Designing a nanobody against the toxin Doc

The target is the toxin Doc from Micrococcales, or possibly one domain of it. The binder is a nanobody of 120 residues.

Target sequence: MTFEHLSTSDLLFLFARVEGFRPLVRDLGALESAVERPKTTFGGHSLYPTLSLAAAALMEAINQNHPLVDGNKRLSWIGVAAMYALAGHRNPVVPSDDIVSLTLSVVQHELTLEEIAGELDRLLRKPDGNG

Starting nanobody: EVQLAESGGGLVEPGGSLRLSCAASGRTFSEYNMGWGRQAPGKQRELVATIWRDGRTEYVDSVKGRFTISRDNAKNTVYLQMNSLKPEDTAVYYCNASRRDDFGPGGQSWGQGTQVTVSS

Structure prediction before any mutation:
């Protein structure tokens, strides 16, 4: 699956466009680190070679690194949704409860990276099963 | 949902001070992180100061050492003490309330704004 990575500037711009205000960055290095995590290689190979794995890594890293003073969960979802949209996956309807539930499970370390990736595919690519 | 009403804006000379107040209505004021944002002419609104429920504070670099955010949970009020004001601080200042890491509509609340103008 072919997909594009987001930059730090992309994330901050998208947050501002969606939310209507520029967020207060607590730690720019933490944000830059979160943006770079999906691009990690080991032995010359991507650790996160698919859209869903790279998006899951981004979501986890933003919530773990806490780069904004407030709005980190929202930033992580905005970033993940943008990655899927750039890959051609228009989001039909994602219920707010599903977004909240997944994000809280990520923050509380209740899911493996593969489980996060699976949920992102279910919600964003074409979720057609009942939840 | 919380409703927010700002006051304290005005015209001040460079180097002067102003204190902004934001009165919040709602039973759960203590559950909110509070903040101040500002919007200068032709620019996008930006958060400049935040005070968490537990009293921790953060500021954008351009106001550190000059602005102080504080809260009084008993009075449902948040304040922004602005010292050493500069012309570039001229903006409409908005009070902000956000519930802990919320995602849905109404997760961020903004007041109507109060104008601060720093000019000779």

The site on the target includes loop residues F21, R22, L24, V69 and D70, and helical residues K73, R74, V100 and T103. At the start, the nanobody's framework lies along target F21, R22 and L24. Its CDR2 loop covers target V69, and its CDR3 loop reaches target D70 and the helices.

Numbering runs sequentially along each chain, with no antibody scheme. Below, residues are the binder's unless marked as the target's. Every structure and outcome here comes from computation, not measurement. Each trial mutates the working design, meaning the best design so far.

1. Q: What do D101Y and F103D do to binding? A: They are predicted to impair it severely. In CDR3, D101 forms a salt bridge with target K73, while F103 rests against target K73, V100 and T103. The variant has no reliable placement. Removing a charge pair and putting an acid on a largely nonpolar patch could both hurt. The starting nanobody remains the working design.

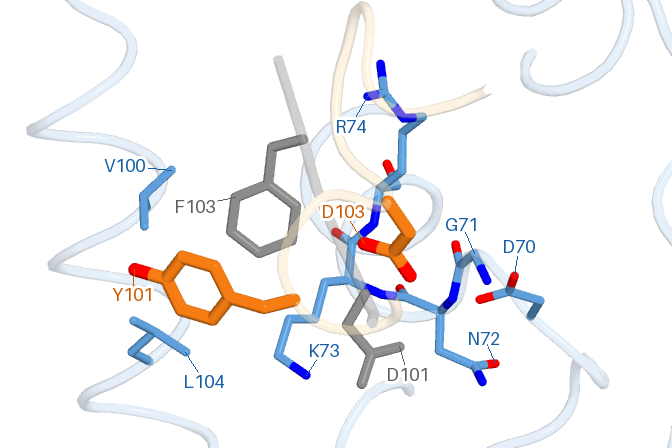
D101Y and F103D are overlaid on the earlier pose near target K73, R74 and V100, with old side chains gray, new ones orange and target residues blue. In every panel, a dashed line is a polar contact in that particular model; only those that persist from model to model count as bonds in the text.

2. Q: Is binding stronger or weaker with N33K and D102I? A: Much weaker, by prediction. N33 in CDR1 grazes target D70, and the D102 backbone hydrogen-bonds to target R74. Lysine might seem a good partner for the target's aspartate, but the model finds no dependable arrangement, leaving the cause unclear. Both mutations are dropped.

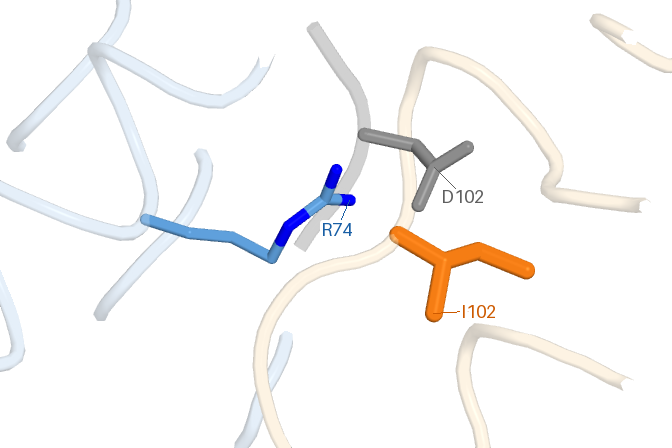
D102I is shown beside target R74.

3. Q: With D102P and G104N, does the binder hold the target any differently? A: Yes, its predicted hold is far poorer, and neither is kept. Both original residues hydrogen-bond to target R74 through their backbones. The variant cannot be placed with confidence, perhaps because adding proline and removing glycine restrict the loop's shape.

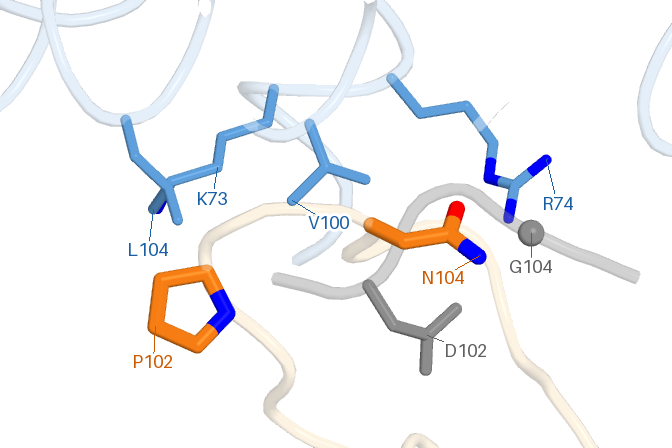
D102P and G104N are overlaid on the earlier pose near target K73, R74 and V100.

4. Q: Is the pair N33R and D101Y neutral for binding? A: No, it is computed to be highly detrimental and is discarded. A long, positive side chain replaces the asparagine near target D70, and the acid paired with target K73 is removed again. No trustworthy pose emerges to show which matters more.

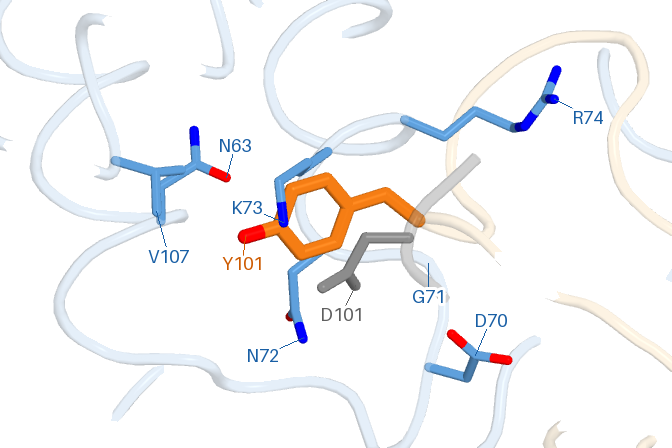
D101Y is overlaid on the earlier pose near target D70, K73 and R74.

5. Q: How do Y59W and S98T rate as a modification? A: Harmful, the prediction says, so neither stays. Y59 only brushes target L24, while S98 hydrogen-bonds to target D70. Threonine keeps a hydroxyl, but both replacements add bulk. Crowding is possible, though the variant's placement is too uncertain to tell.

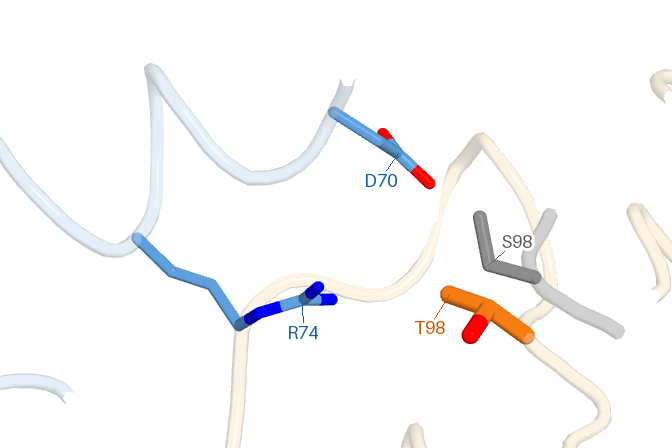
S98T is shown with target D70 and R74.

6. Q: Where does the W52L and R99N variant stand relative to the working design? A: Far ahead in predicted binding. Leucine keeps tryptophan's nonpolar contact with target V69, and position 99 has no lasting target contact before or after. Elsewhere, N33 gains a hydrogen bond to target D70 as V60 leaves target L24. Less bulk or less positive charge may help the loops settle, but neither mutation can be credited alone. This becomes the working design.

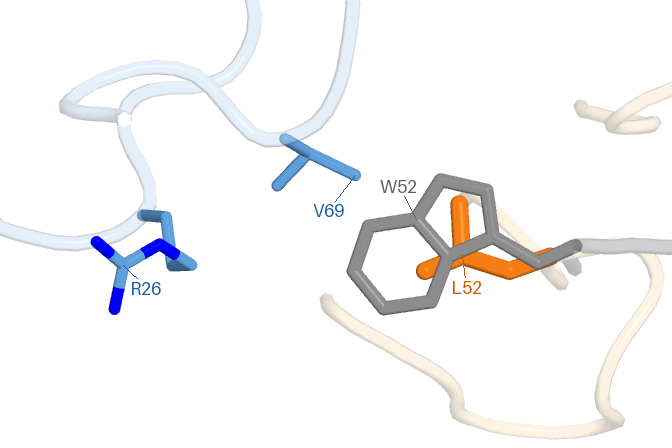
W52L is shown with target R26 and V69.

7. Q: What effect do L52Y and F103W have on binding? A: They impair it in the model and are set aside. Y52 still touches target V69 and adds a hydrogen bond to its backbone. W103 extends the packing to target W77 and I99, but loses its backbone hydrogen bond to target R74. Touching more of the target need not mean a better fit.

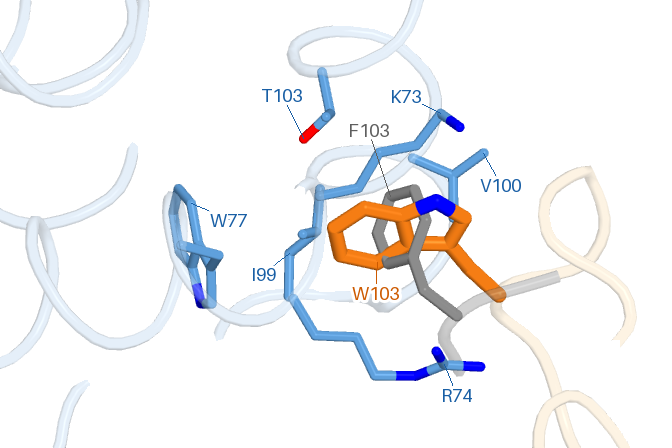
F103W is shown among target K73, R74, W77, I99 and V100.

8. Q: Stronger or weaker: which describes binding with E58Q and Q108E? A: Far weaker, as computed, so both are dropped. E58 lies against target V69 and Q108 against target F21, whereas the variant finds no convincing pose. These swaps preserve size but move a negative charge, which may be poorly tolerated beside the target's aromatic ring.

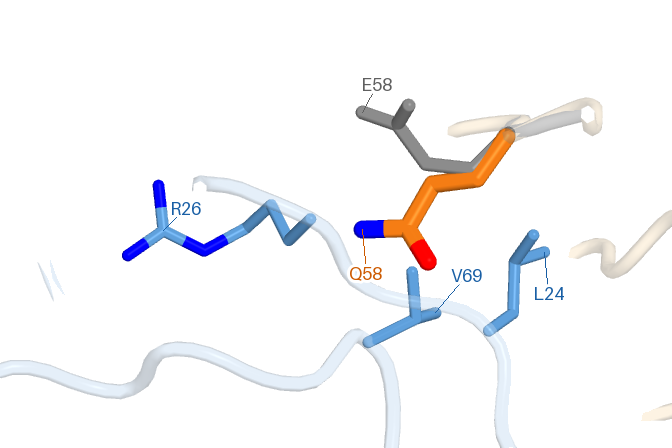
E58Q is overlaid on the earlier pose near target L24, R26 and V69.

9. Q: If we swap in D102Y and F103W, does the binder's hold change? A: Not really; it is predicted to be much the same. Position 102 trades its backbone hydrogen bond to target R74 for glancing contact with target S96 and V100. W103 stays on target K73, V100 and T103 but loses target R74, and L52 leaves target V69. Those lost contacts appear replaceable. The working design is unchanged.

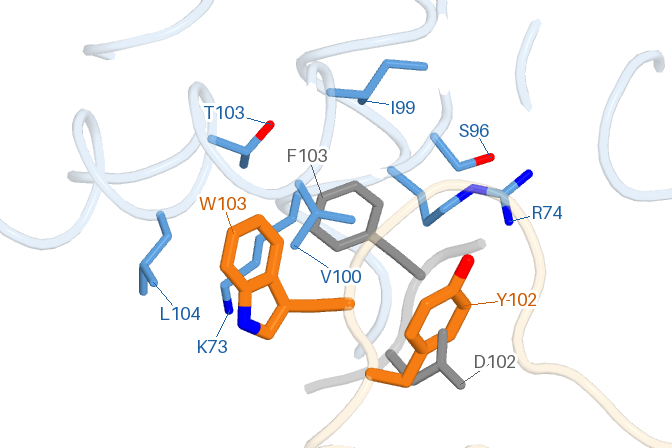
D102Y and F103W are shown with target K73, S96, V100 and T103.

10. Q: Are L52I and G107Q neutral as far as binding goes? A: Yes, roughly neutral in the model, and they are not adopted. Isoleucine only skims target V69, where leucine sits snugly, and position 107 loses a faint contact with target R74. E58 gains contact with target L24, which may compensate.

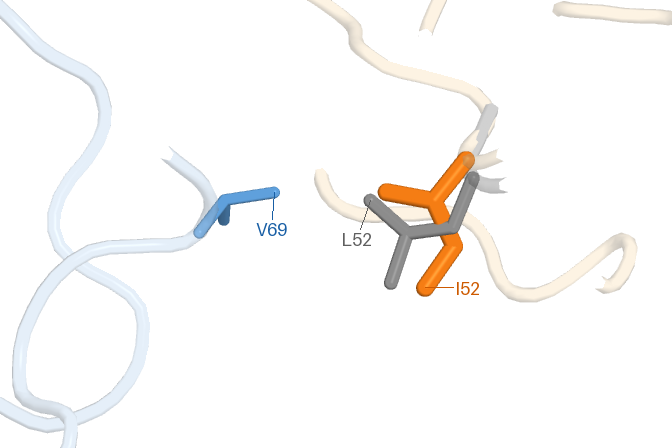
L52I is shown beside target V69.

11. Q: How would you rate D102T and G107F? A: Most likely neutral for predicted binding, so the working design stands. T102 keeps the hydrogen bond to target R74, which uses the backbone and so needs no aspartate. F107 leans on target R74, which glycine hardly reaches. F103 gains target W77 and D101 moves against target K73, but D101 also nears the like-charged target D70, and L52 leaves target V69. Gains and costs may cancel.

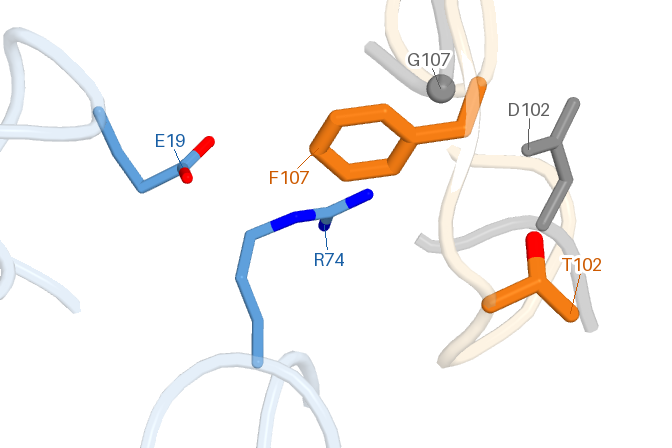
D102T and G107F are shown with target E19 and R74.

12. Q: Where do D101S and F103R place the binder against the working design? A: Far behind in computed binding, and both are rejected. Position 101 goes from brushing target K73 to a backbone hydrogen bond with it. R103, however, gives up phenylalanine's broad packing and backbone hydrogen bond, merely grazing target V100 and L104. A positive charge probably suits neither this nonpolar patch nor the neighbouring target K73 and R74.

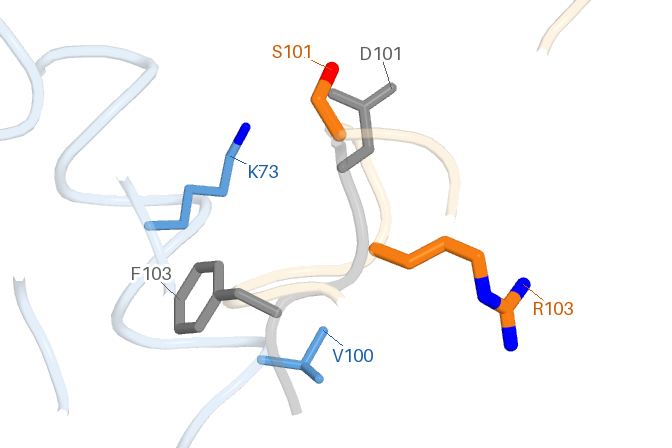
D101S and F103R are shown near target K73 and V100, with the old binder overlaid on the new pose.

13. Q: What do E58P and F103P do to binding? A: They are predicted to enhance it. P58 keeps glutamate's contact with target V69, without the charge. P103 stays on target K73, V100 and T103 but releases target R74, which P105 now rests against. V60 also regains target L24. Proline's compact ring may supply nonpolar contact while steadying the backbone. Both mutations join the working design.

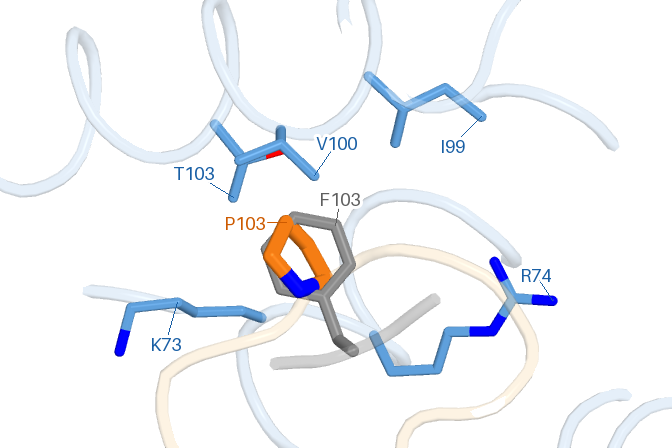
F103P is shown among target K73, R74, V100 and T103.

14. Q: Do P103W and Q108V make binding stronger or weaker? A: Weaker, according to the model, so neither is retained. Valine keeps glutamine's contact with target F21, and W103 adds target W77 and P95 to proline's partners. Meanwhile, P105 loses target R74 and D102 approaches the like-charged target D70. The large ring may shift the loop unfavorably.

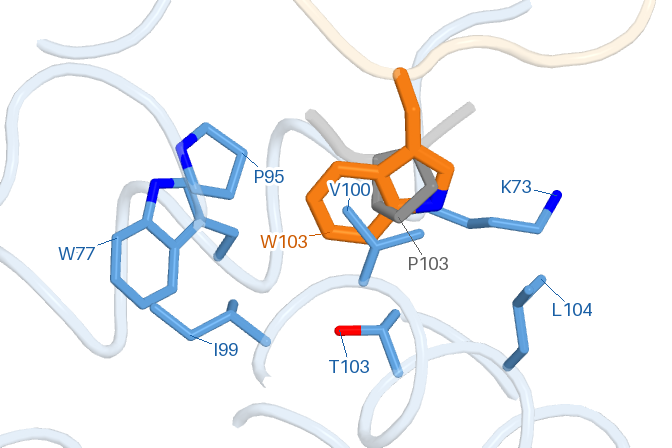
P103W is shown with target K73, W77, P95, V100 and T103.

15. Q: Does the binder hold on any differently with D102M and P105G? A: Not appreciably, by prediction. Where aspartate only brushes target V100, methionine lies across target K73, V100 and L104. Glycine gives up proline's contact with target R74, and V60 leaves target L24. D101 gains a hydrogen bond to the backbone of target N72 but nears the acidic target D70. The trade appears even, and the working design stays.

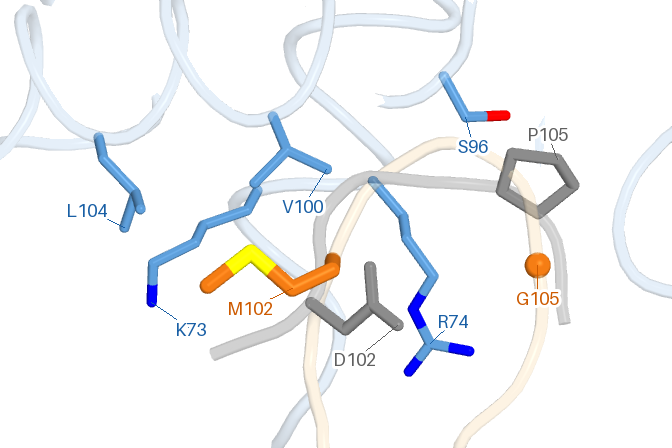
D102M and P105G are shown with target K73, R74, V100 and L104.

16. Q: Is combining T50F and G104E a neutral change? A: No, it is predicted to be very detrimental and is dropped. Position 50 moves from the nonpolar target V69 to the charged target D70, probably a poor partner for phenylalanine. G104 lightly touches target R74 and V100, whereas E104 hydrogen-bonds to target S96 and contacts target I99. Despite new hydrogen bonds, V60 and P105 lose their packing, suggesting that the added bulk disturbs the fit.

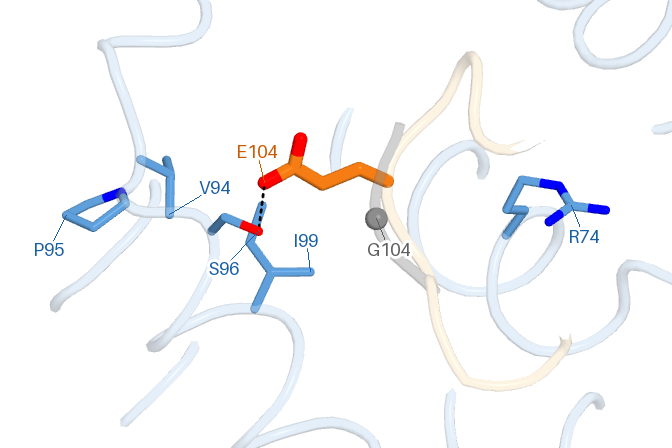
G104E is shown with target R74, S96 and I99.

17. Q: How do P103F and P105A rate for binding? A: Harmful, as modelled, and they are not carried forward. Phenylalanine adds target R74 and I99 to proline's contacts, but alanine loses the hold of P105 on target R74. The salt bridge from E46 to target R22 also disappears. Removing both prolines may loosen CDR3, though their separate roles are unresolved.

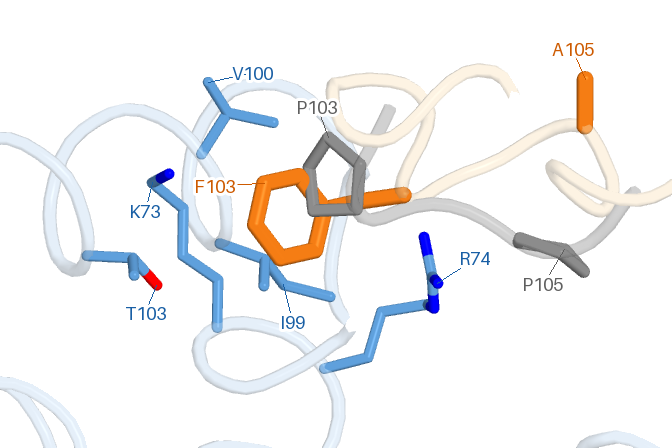
P103F and P105A are shown near target K73, R74 and V100, with the old binder overlaid on the new pose.

The best design overall comes from trial 13 and carries W52L, E58P, R99N and F103P. Its predicted binding is far better than the starting nanobody's, with moderate confidence in the modelled interface.

Final nanobody: EVQLAESGGGLVEPGGSLRLSCAASGRTFSEYNMGWGRQAPGKQRELVATILRDGRTPYVDSVKGRFTISRDNAKNTVYLQMNSLKPEDTAVYYCNASNRDDPGPGGQSWGQGTQVTVSS

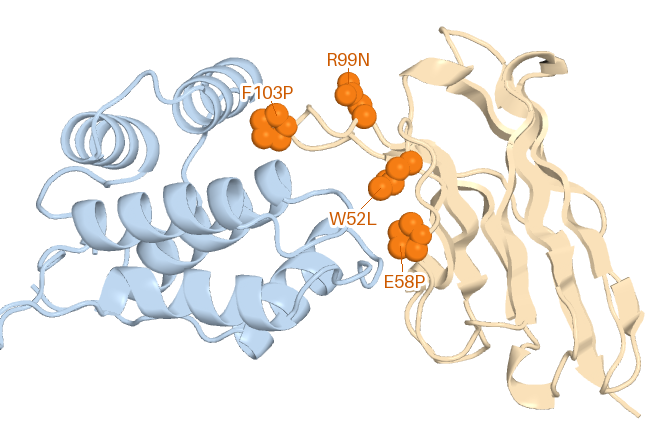
The final complex shows the target in pale blue and the binder in pale orange, with side chains that differ from the start as orange spheres.

What does this target want from a binder? The predictions favor a framework that surrounds target F21 with R45, L47 and W110, helped by Q108 of CDR3, while E46 pairs with target R22. They favor modest, uncharged side chains around target V69, namely T50, L52 and P58. Small polar N33 and S98 hydrogen-bond to target D70, and acidic D101 pairs with target K73. In CDR3, the preferred design has a neutral N99, a compact nonpolar P103 against target K73, V100 and T103, and P105 against target R74. Positions 102 and 107 tolerate some variety.

Because the mutations come in pairs, advice on any single position is an inference. With that caution, the predictions favor avoiding charge at 103, an acid at 108, long positive side chains at 33, bulk at 50 or 104, and loss of the acid at 101. Larger aromatic rings at 52 or 103 can add contacts, but no variant that introduces them improves predicted binding.